Scientist: This site on a protein adenylyltransferase mixes acidic and hydrophobic side chains along helices, next to an exposed strand. How does a nanobody cover the greasy parts without leaving buried polar groups unpaired?

The target is: MKSLEEIKNILNAHKEELRRRYKVKELGIFGSYVRSKQKEGSDIDILAEFENEMELGGFEYIGLMTDLEDYLRETLNIKPHLASKKHAMASDKWELIKNEVVYVFVETKNANKIEI

The starting nanobody is: QVQLVESGGALVQPGGSLRLSCAASGFTVSASRPRWYRQAPGKEREWVAAIYGVFRRTTYEDSVKGRFTISRDDARNTVYLQMNSLKPEDTAVYYCAARIAYIDFDFRFKISGLHWGQGTQVTVSS

Computed backbone of the complex, before any changes:
């Protein structure tokens, strides 16, 4: 059974491919894995955001979700349960959703400045 | 509302070629996992080929590799099976099928069970 930190490490190792080939801007984890209550066979709840997703047509968006689900299942060896950030942001539930999500990608902005 | 309609089945001689078409409506082929199956008389339906994803990954049953090519035209919402070097054992009803992706009310990505077309007859005889 993988921990939240193991999953984040795996996804960050694949960050370049996720962004370039799968057009992923950001991934968030929520649900049982964030609460450390996952069990063997648990789905992983993932919130997906794509580059320029508000400009994507419905067909194009669903195609990207399809490819992402296939890739994550293979990469994590855990069944992903994807949630759409585009659709969630348009709902009255967004405030509740956004407060739970732990975002995956580590941005190493100005790392050289931190050394000093 | 979901429909898959095959066409292009015919009687051909061994060594001939055919191109089957599967017109989809009620969903997009790019947001699905389309595939071809076939069923010979007295036999169980068997998988033949599949295509999926933005990169159009293809897979084939061993007996058709190198002879059959699955493809799709996203603009026409159509899936094709190009069949070359046809043999008598390729005689079957060919079915288009797909699993359909969608976003449900809880913003979740889902994939359906298989949706089937009605089939098109391919007969290869000397």
């Amino acid at each position: 059974m993988k921990s939240l930190e193991e999953i984040k490490n795996i996804l960050n190792a694949h960050k370049e491919e996720l962004r370039r080939r799968y057009k992923v801007k950001e991934l968030g984890i929520f649900g049982s894995y964030v609460r450390s209550k996952q069990k063997e066979g648990s789905d992983i709840d993932i919130l997906a955001e794509f580059e320029n997703e508000m400009e994507l047509g419905g067909f194009e968006y669903i195609g990207l979700m399809t490819d992402l689900e296939d890739y994550l299942r293979e990469t994590l060896n855990i069944k992903p349960h994807l949630a759409s950030k585009k659709h969630a942001m348009a709902s009255d539930k967004w405030e509740l959703i956004k407060n739970e999500v732990v975002y995956v990608f580590v941005e190493t902005k100005n790392a050289n400045k931190i050394e000093i | 509302q979901v429909q898959l309609v095959e066409s292009g089945g015919a009687l051909v001689q061994p060594g001939g070629s055919l191109r089957l078409s599967c017109a989809a409506s009620g969903f997009t082929v790019s947001a699905s996992r389309p595939r071809w199956y076939r069923q010979a008389p007295g036999k169980e339906r068997e998988w033949v080929a599949a295509i999926y994803g933005v990169f159009r990954r293809t897979t084939y049953e061993d007996s058709v590799k190198g002879r059959f090519t699955i493809s799709r035209d996203d603009a026409r919402n159509t899936v094709y099976l190009q069949m070359n070097s046809l043999k008598p054992e390729d005689t079957a009803v060919y079915y288009c099928a797909a699993r359909i992706a969608y976003i449900d009310f809880d913003f979740r990505f889902k994939i359906s069970g298989l949706h089937w077309g009605q089939g098109t007859q391919v007969t290869v005889s000397s």

Colleague: The structures and the changes in binding all come from computation, with no measurement to confirm them. Numbering is sequential along each chain and follows no antibody scheme. Substitutions are always in the binder, and each mutant builds on the parent, the best design so far.

Scientist: K110 in CDR3 grazes target H81. Does K110R make the binder less effective?

Colleague: No, it is predicted to be about equally effective, so the parent stays. Arginine also just brushes H81, suggesting that neither cation contributes much.

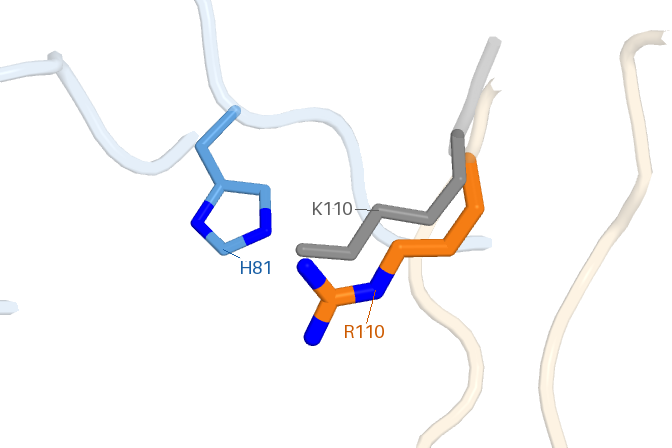
K110R beside target H81, with the old side chain gray, the new one orange and target residues blue. Throughout, dashed lines are the polar contacts of just the one model drawn; the discussion ignores those that don't recur across predictions.

Scientist: I103 in CDR3 rests against target I62, M65, S84 and H87. Is I103Y beneficial?

Colleague: No, it is predicted to be detrimental, and isoleucine stays. The mutant cannot be placed reliably, so it is only an inference that a bulky ring fits this patch poorly.

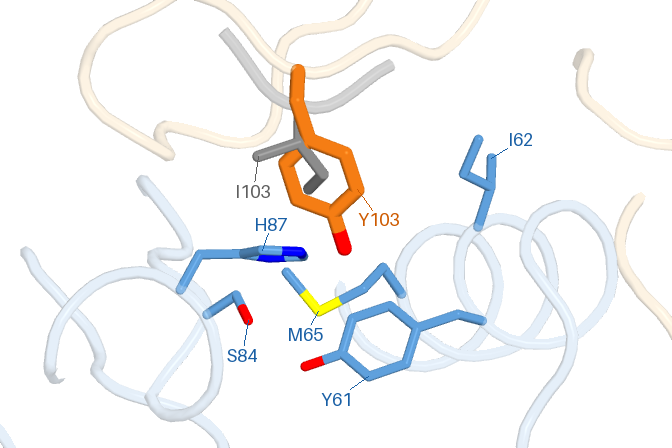
I103Y with target Y61, I62, M65, S84 and H87.

Scientist: F107 in CDR3 lies against target H87, A88, S91 and I97, and shares a backbone hydrogen bond with S84. What would you expect from F107L?

Colleague: Expect weaker binding, likely, so the parent is unchanged. No dependable bound structure emerges, leaving no contacts to explain the loss.

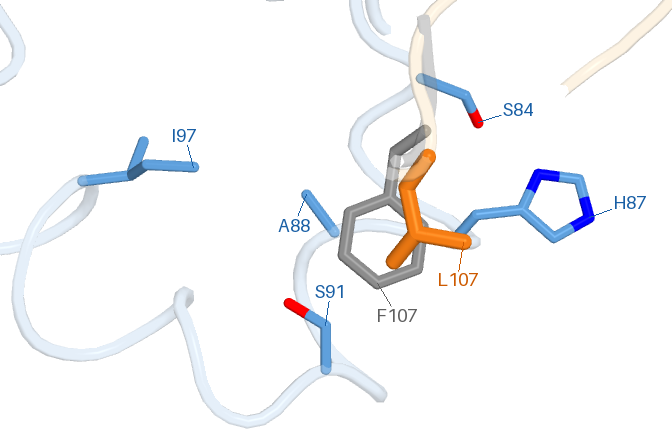
F107L with target S84, H87, A88, S91 and I97.

Scientist: T28 in CDR1 touches target F59. Does T28S weaken the interaction?

Colleague: No, the modelled interaction tightens, and this becomes the parent. Serine lacks a methyl group but still touches F59. Binder Y52 gains packing and a hydrogen bond with target D70, which loses its salt bridge to binder R33. Binder V54 and F107 lose packing against target D67 and I97, respectively. The loops may settle differently, but these exchanges do not clearly explain the gain.

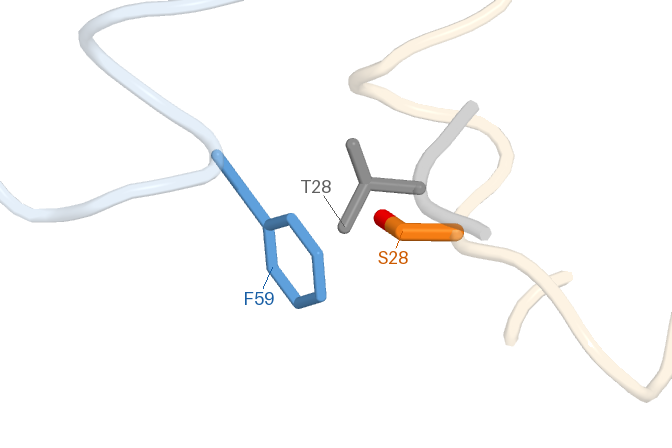
T28S beside target F59.

Scientist: F55 in CDR2 contacts target R21, Y22 and D67. Is F55Y predicted to improve on the parent?

Colleague: No, it is roughly equal and is not kept. Tyrosine touches R21 and hydrogen bonds to its backbone but leaves Y22 and D67, while binder I103 loses target S84. The new bond may just offset the lost packing.

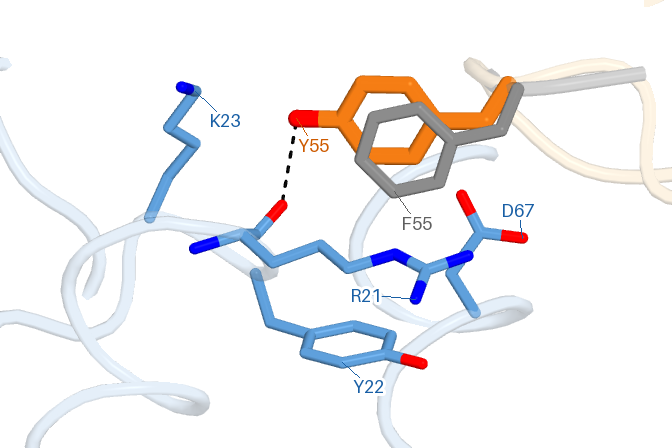
F55Y with target R21, Y22, K23 and D67.

Scientist: Binder F55 thus keeps its contacts, A101 in CDR3 skims target I62 and T66, and binder F107 covers target H87, A88 and S91. Does F55L/A101T/F107G make the binder less effective?

Colleague: No, it is predicted to be far more effective and becomes the parent. Leucine retains the packing and adds a backbone hydrogen bond to target D67, while threonine hydrogen bonds to target T66. Glycine gives up the ring's contacts but preserves the backbone bond with target S84.

Elsewhere, binder R57 gains a salt bridge with target E74, and binder D106 meets target K93. Binder I103 loses target M65, and binder K110 loses a hydrogen bond to target H81. Glycine may let CDR3 settle more comfortably, but no single substitution can take the credit.

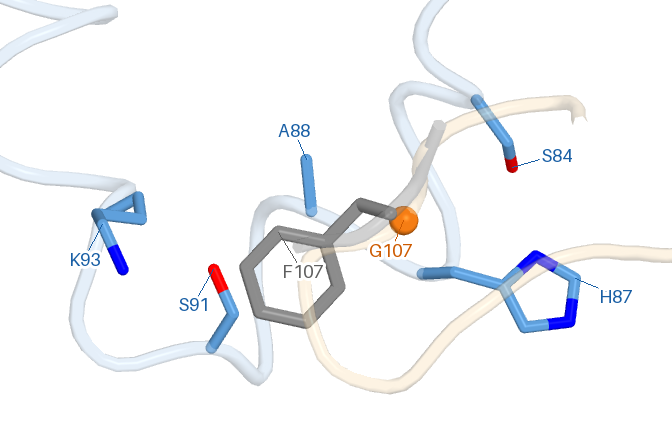
F107G with target S84, H87, A88, S91 and K93.

Scientist: V54 in CDR2 sits against target G63 and L64, its backbone bonded to D67. Can V54K be regarded as beneficial?

Colleague: No, it is computed to be highly detrimental, so valine stays. Lysine keeps those contacts and adds a salt bridge with target E60, so the contacts alone do not explain the drop. Perhaps stripping water from its charge so near the helix costs more than the pairing repays.

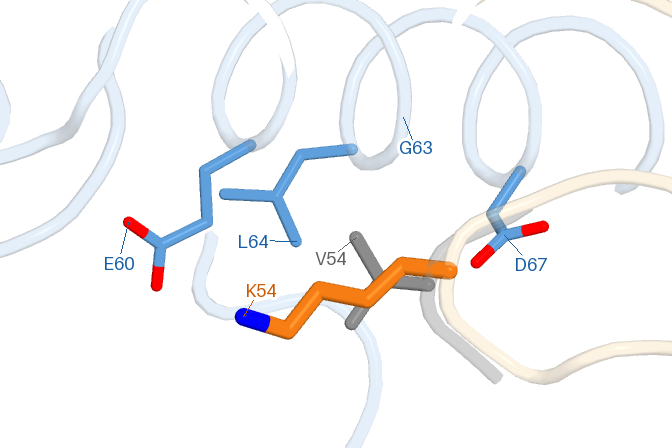
V54K with target E60, G63, L64 and D67.

Scientist: Binder L55 meets target R21, Y22 and D67, and binder I103 meets target Y61, I62 and H87. F109 in CDR3 covers target M65, T66, E69 and L82. What should I expect from L55F/I103F/F109L?

Colleague: Expect weaker binding, probably, and the parent stands. F55 matches leucine's contacts, and F103 adds target M65 and S84. L109 holds its backbone bond with target L82 but loses packing there and at T66. Binder R33 and T101 also lose their hold on T66, though binder V54 and T101 gain packing elsewhere. A looser fit around T66 may be responsible, but the three effects cannot be separated.

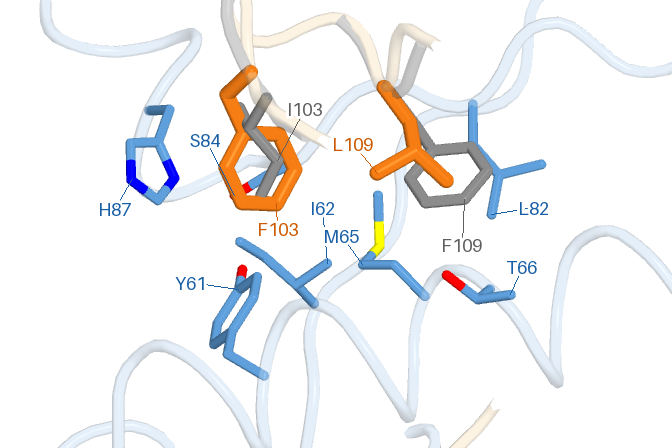
I103F/F109L with target Y61, I62, M65, T66, L82, S84 and H87.

Scientist: Y52 in CDR2 leans on target T66 and D70 and hydrogen bonds to the latter. Does Y52A weaken the interaction?

Colleague: No, the predicted interaction tightens, making this the parent. Alanine hardly reaches target T66 and D67, but binder R33 regains its salt bridge with target D70, and binder V54 reaches target E60. Binder T101 loses its bond to T66, and binder R108 loses target A83. Removing the ring plausibly frees D70 for a charged partner.

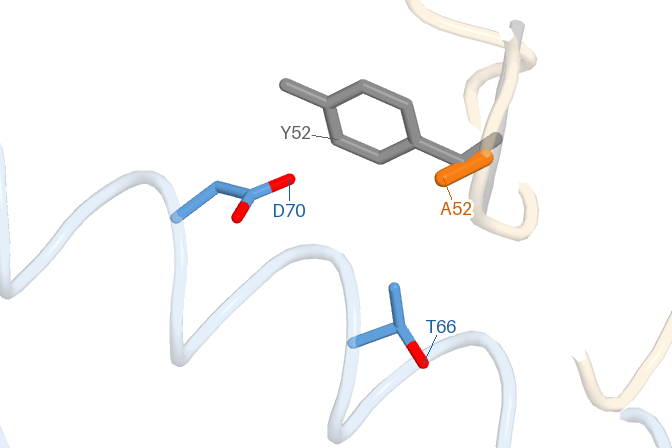
Y52A with target T66 and D70.

Scientist: With binder A52 only skimming target T66 and D67, is A52I predicted to be an improvement?

Colleague: No, it is a step backward, and alanine stays. Isoleucine makes only glancing contact with target T66, D67 and D70. Binder T101 and R108 recover their lost contacts, so the decline has no obvious cause. Since alanine beats both larger residues, this position may need to stay small.

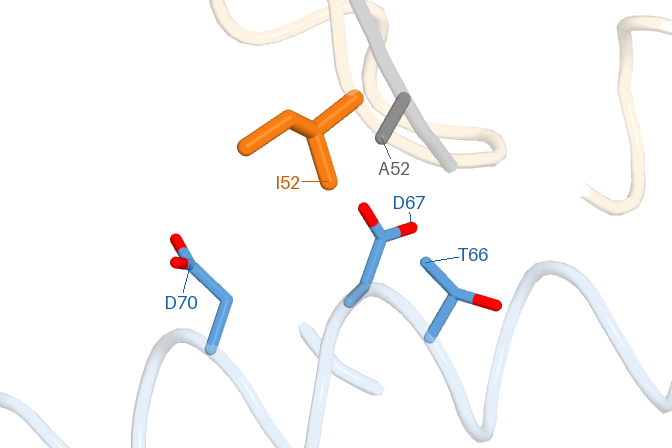
A52I with target T66, D67 and D70.

Scientist: Binder I103 now touches target Y61, I62, S84 and H87, and binder G107 bonds to S84. R108 in CDR3 rests on target F30 and forms a salt bridge with D45. Does I103F/G107F/R108Y make the binder less effective?

Colleague: Yes, far less effective by prediction, so none is kept. F103 trades target H87 for M65, F107 spreads over target A83, H87, A88, S91, K93 and I97, and Y108 adds packing along the target strand. However, only a hydrogen bond now holds D45, and salt bridges vanish between binder D106 and target K93 and between binder R57 and target D70. Added aromatic contact apparently cannot replace the charge pairs, though no substitution is isolated.

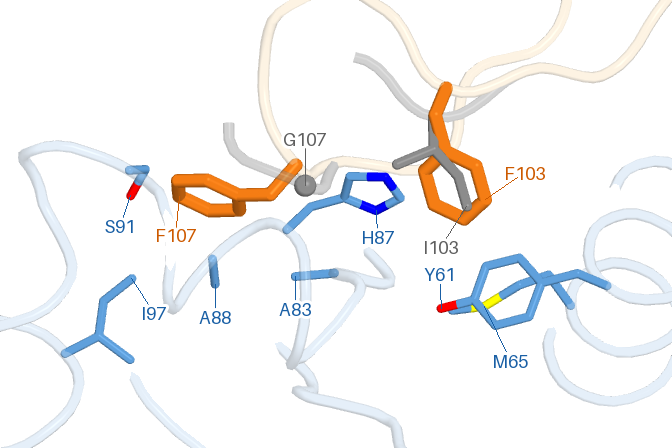
I103F/G107F with target Y61, M65, A83, H87, A88, S91 and I97.

Scientist: R33 in CDR1 touches target T66 and pairs with E69 and D70. Is R33Y beneficial?

Colleague: No, it is modelled as detrimental, and arginine stays. Tyrosine touches T66 and D70 and hydrogen bonds to D70. Binder R57 gains a salt bridge with target D67 and binder T101 bonds to T66, while binder A31 loses target F59. A neutral hydroxyl probably serves two adjacent carboxylates less well than a positive charge does.

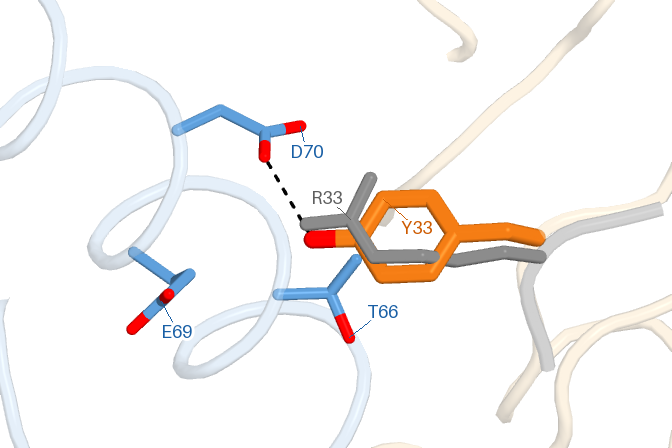
R33Y with target T66, E69 and D70.

Scientist: F105 in CDR3 scarcely reaches target S91. What would you expect from F105Y?

Colleague: Expect roughly unchanged binding, so the parent remains. Tyrosine only brushes target H87 and S91, and its hydroxyl probably faces water. Binder R57 loses its salt bridge with target D70 at no evident cost.

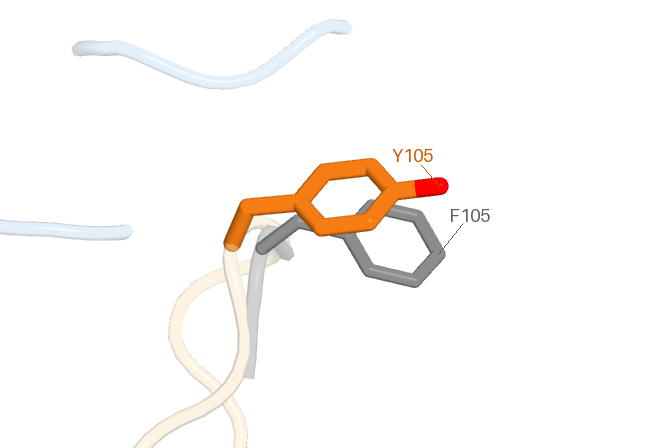
F105Y, with no target residue close enough to be drawn.

Scientist: G53 in CDR2 lightly touches target G63, T66 and D67. Does G53M weaken the interaction?

Colleague: Yes, the predicted interaction weakens greatly, and glycine stays. There is no trustworthy bound arrangement to inspect. A side chain may collide with the helix, or the loop may need glycine's backbone freedom.

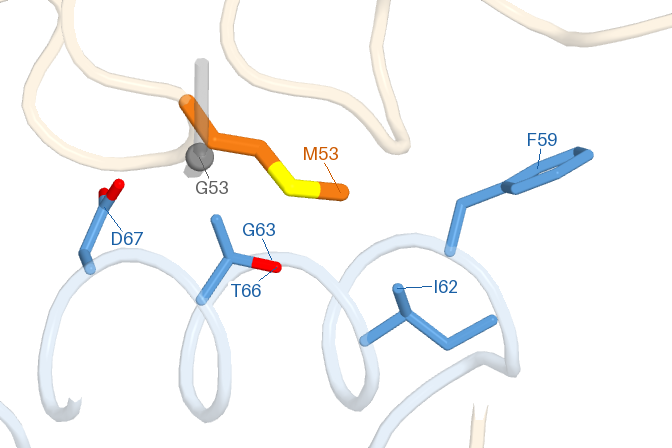
G53M with target F59, I62, G63, T66 and D67.

Scientist: Beside that glycine, binder V54 contacts target E60, G63, L64 and D67, while R57 in the same loop pairs with target D70 and E74. Is G53D/V54Y/R57G predicted to improve on the parent?

Colleague: No, it is a large step backward and is not kept. Its placement is too uncertain to assign contacts. Adding an acid and removing a base probably suits this acidic helix poorly, and crowding may contribute, but the causes are entangled.

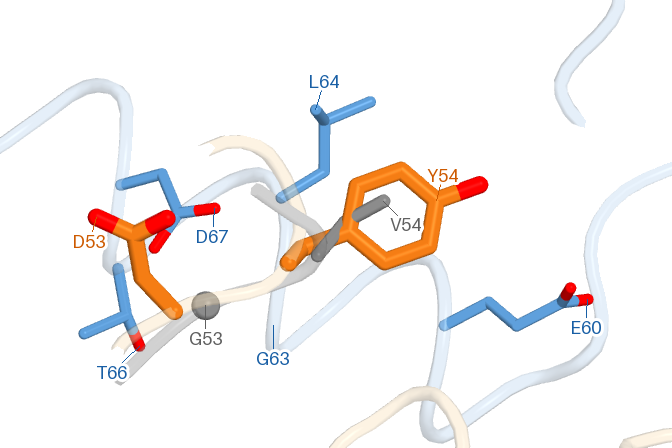
G53D/V54Y with target E60, G63, L64, T66 and D67.

Scientist: Which design is best overall?

Colleague: The one carrying T28S/Y52A/F55L/A101T/F107G, which has a confidently modelled interface and is predicted to bind far better than the start.

Its sequence is: QVQLVESGGALVQPGGSLRLSCAASGFSVSASRPRWYRQAPGKEREWVAAIAGVLRRTTYEDSVKGRFTISRDDARNTVYLQMNSLKPEDTAVYYCAARITYIDFDGRFKISGLHWGQGTQVTVSS

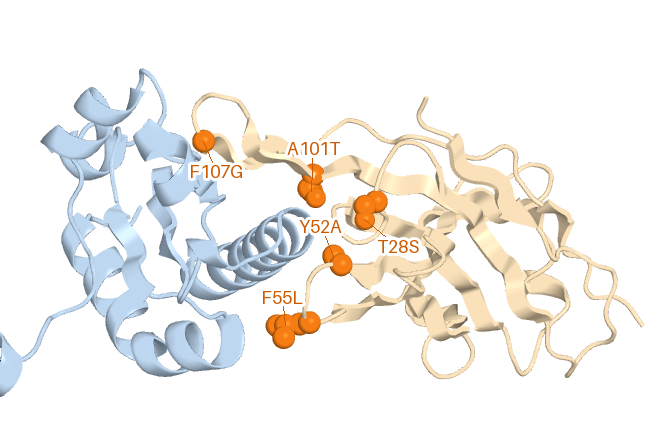
The final complex, with the target pale blue, the binder pale orange and side chains that differ from the start as orange spheres.

Scientist: What does this target want from a binder?

Colleague: The predictions favor complementary charges around closely fitted hydrophobic groups. Binder R33 pairs with target E69 and D70. Binder R57, D106 and R108 supply further salt bridges, though the evidence for them comes from combined substitutions. Binder V54, L55, I103 and F109 provide nonpolar packing against the helices, while the backbones of G107 and F109 bond to the target strand.

They also favor small binder residues: serine at 28, alanine at 52, glycine at 53 and, alongside L55 and T101, glycine at 107. They argue against bulk at 52 or 53, lysine at 54, aromatic rings at 103, leucine at 107 and trading the interface arginines for neutral residues. An extra contact alone is a poor guide to stronger predicted binding.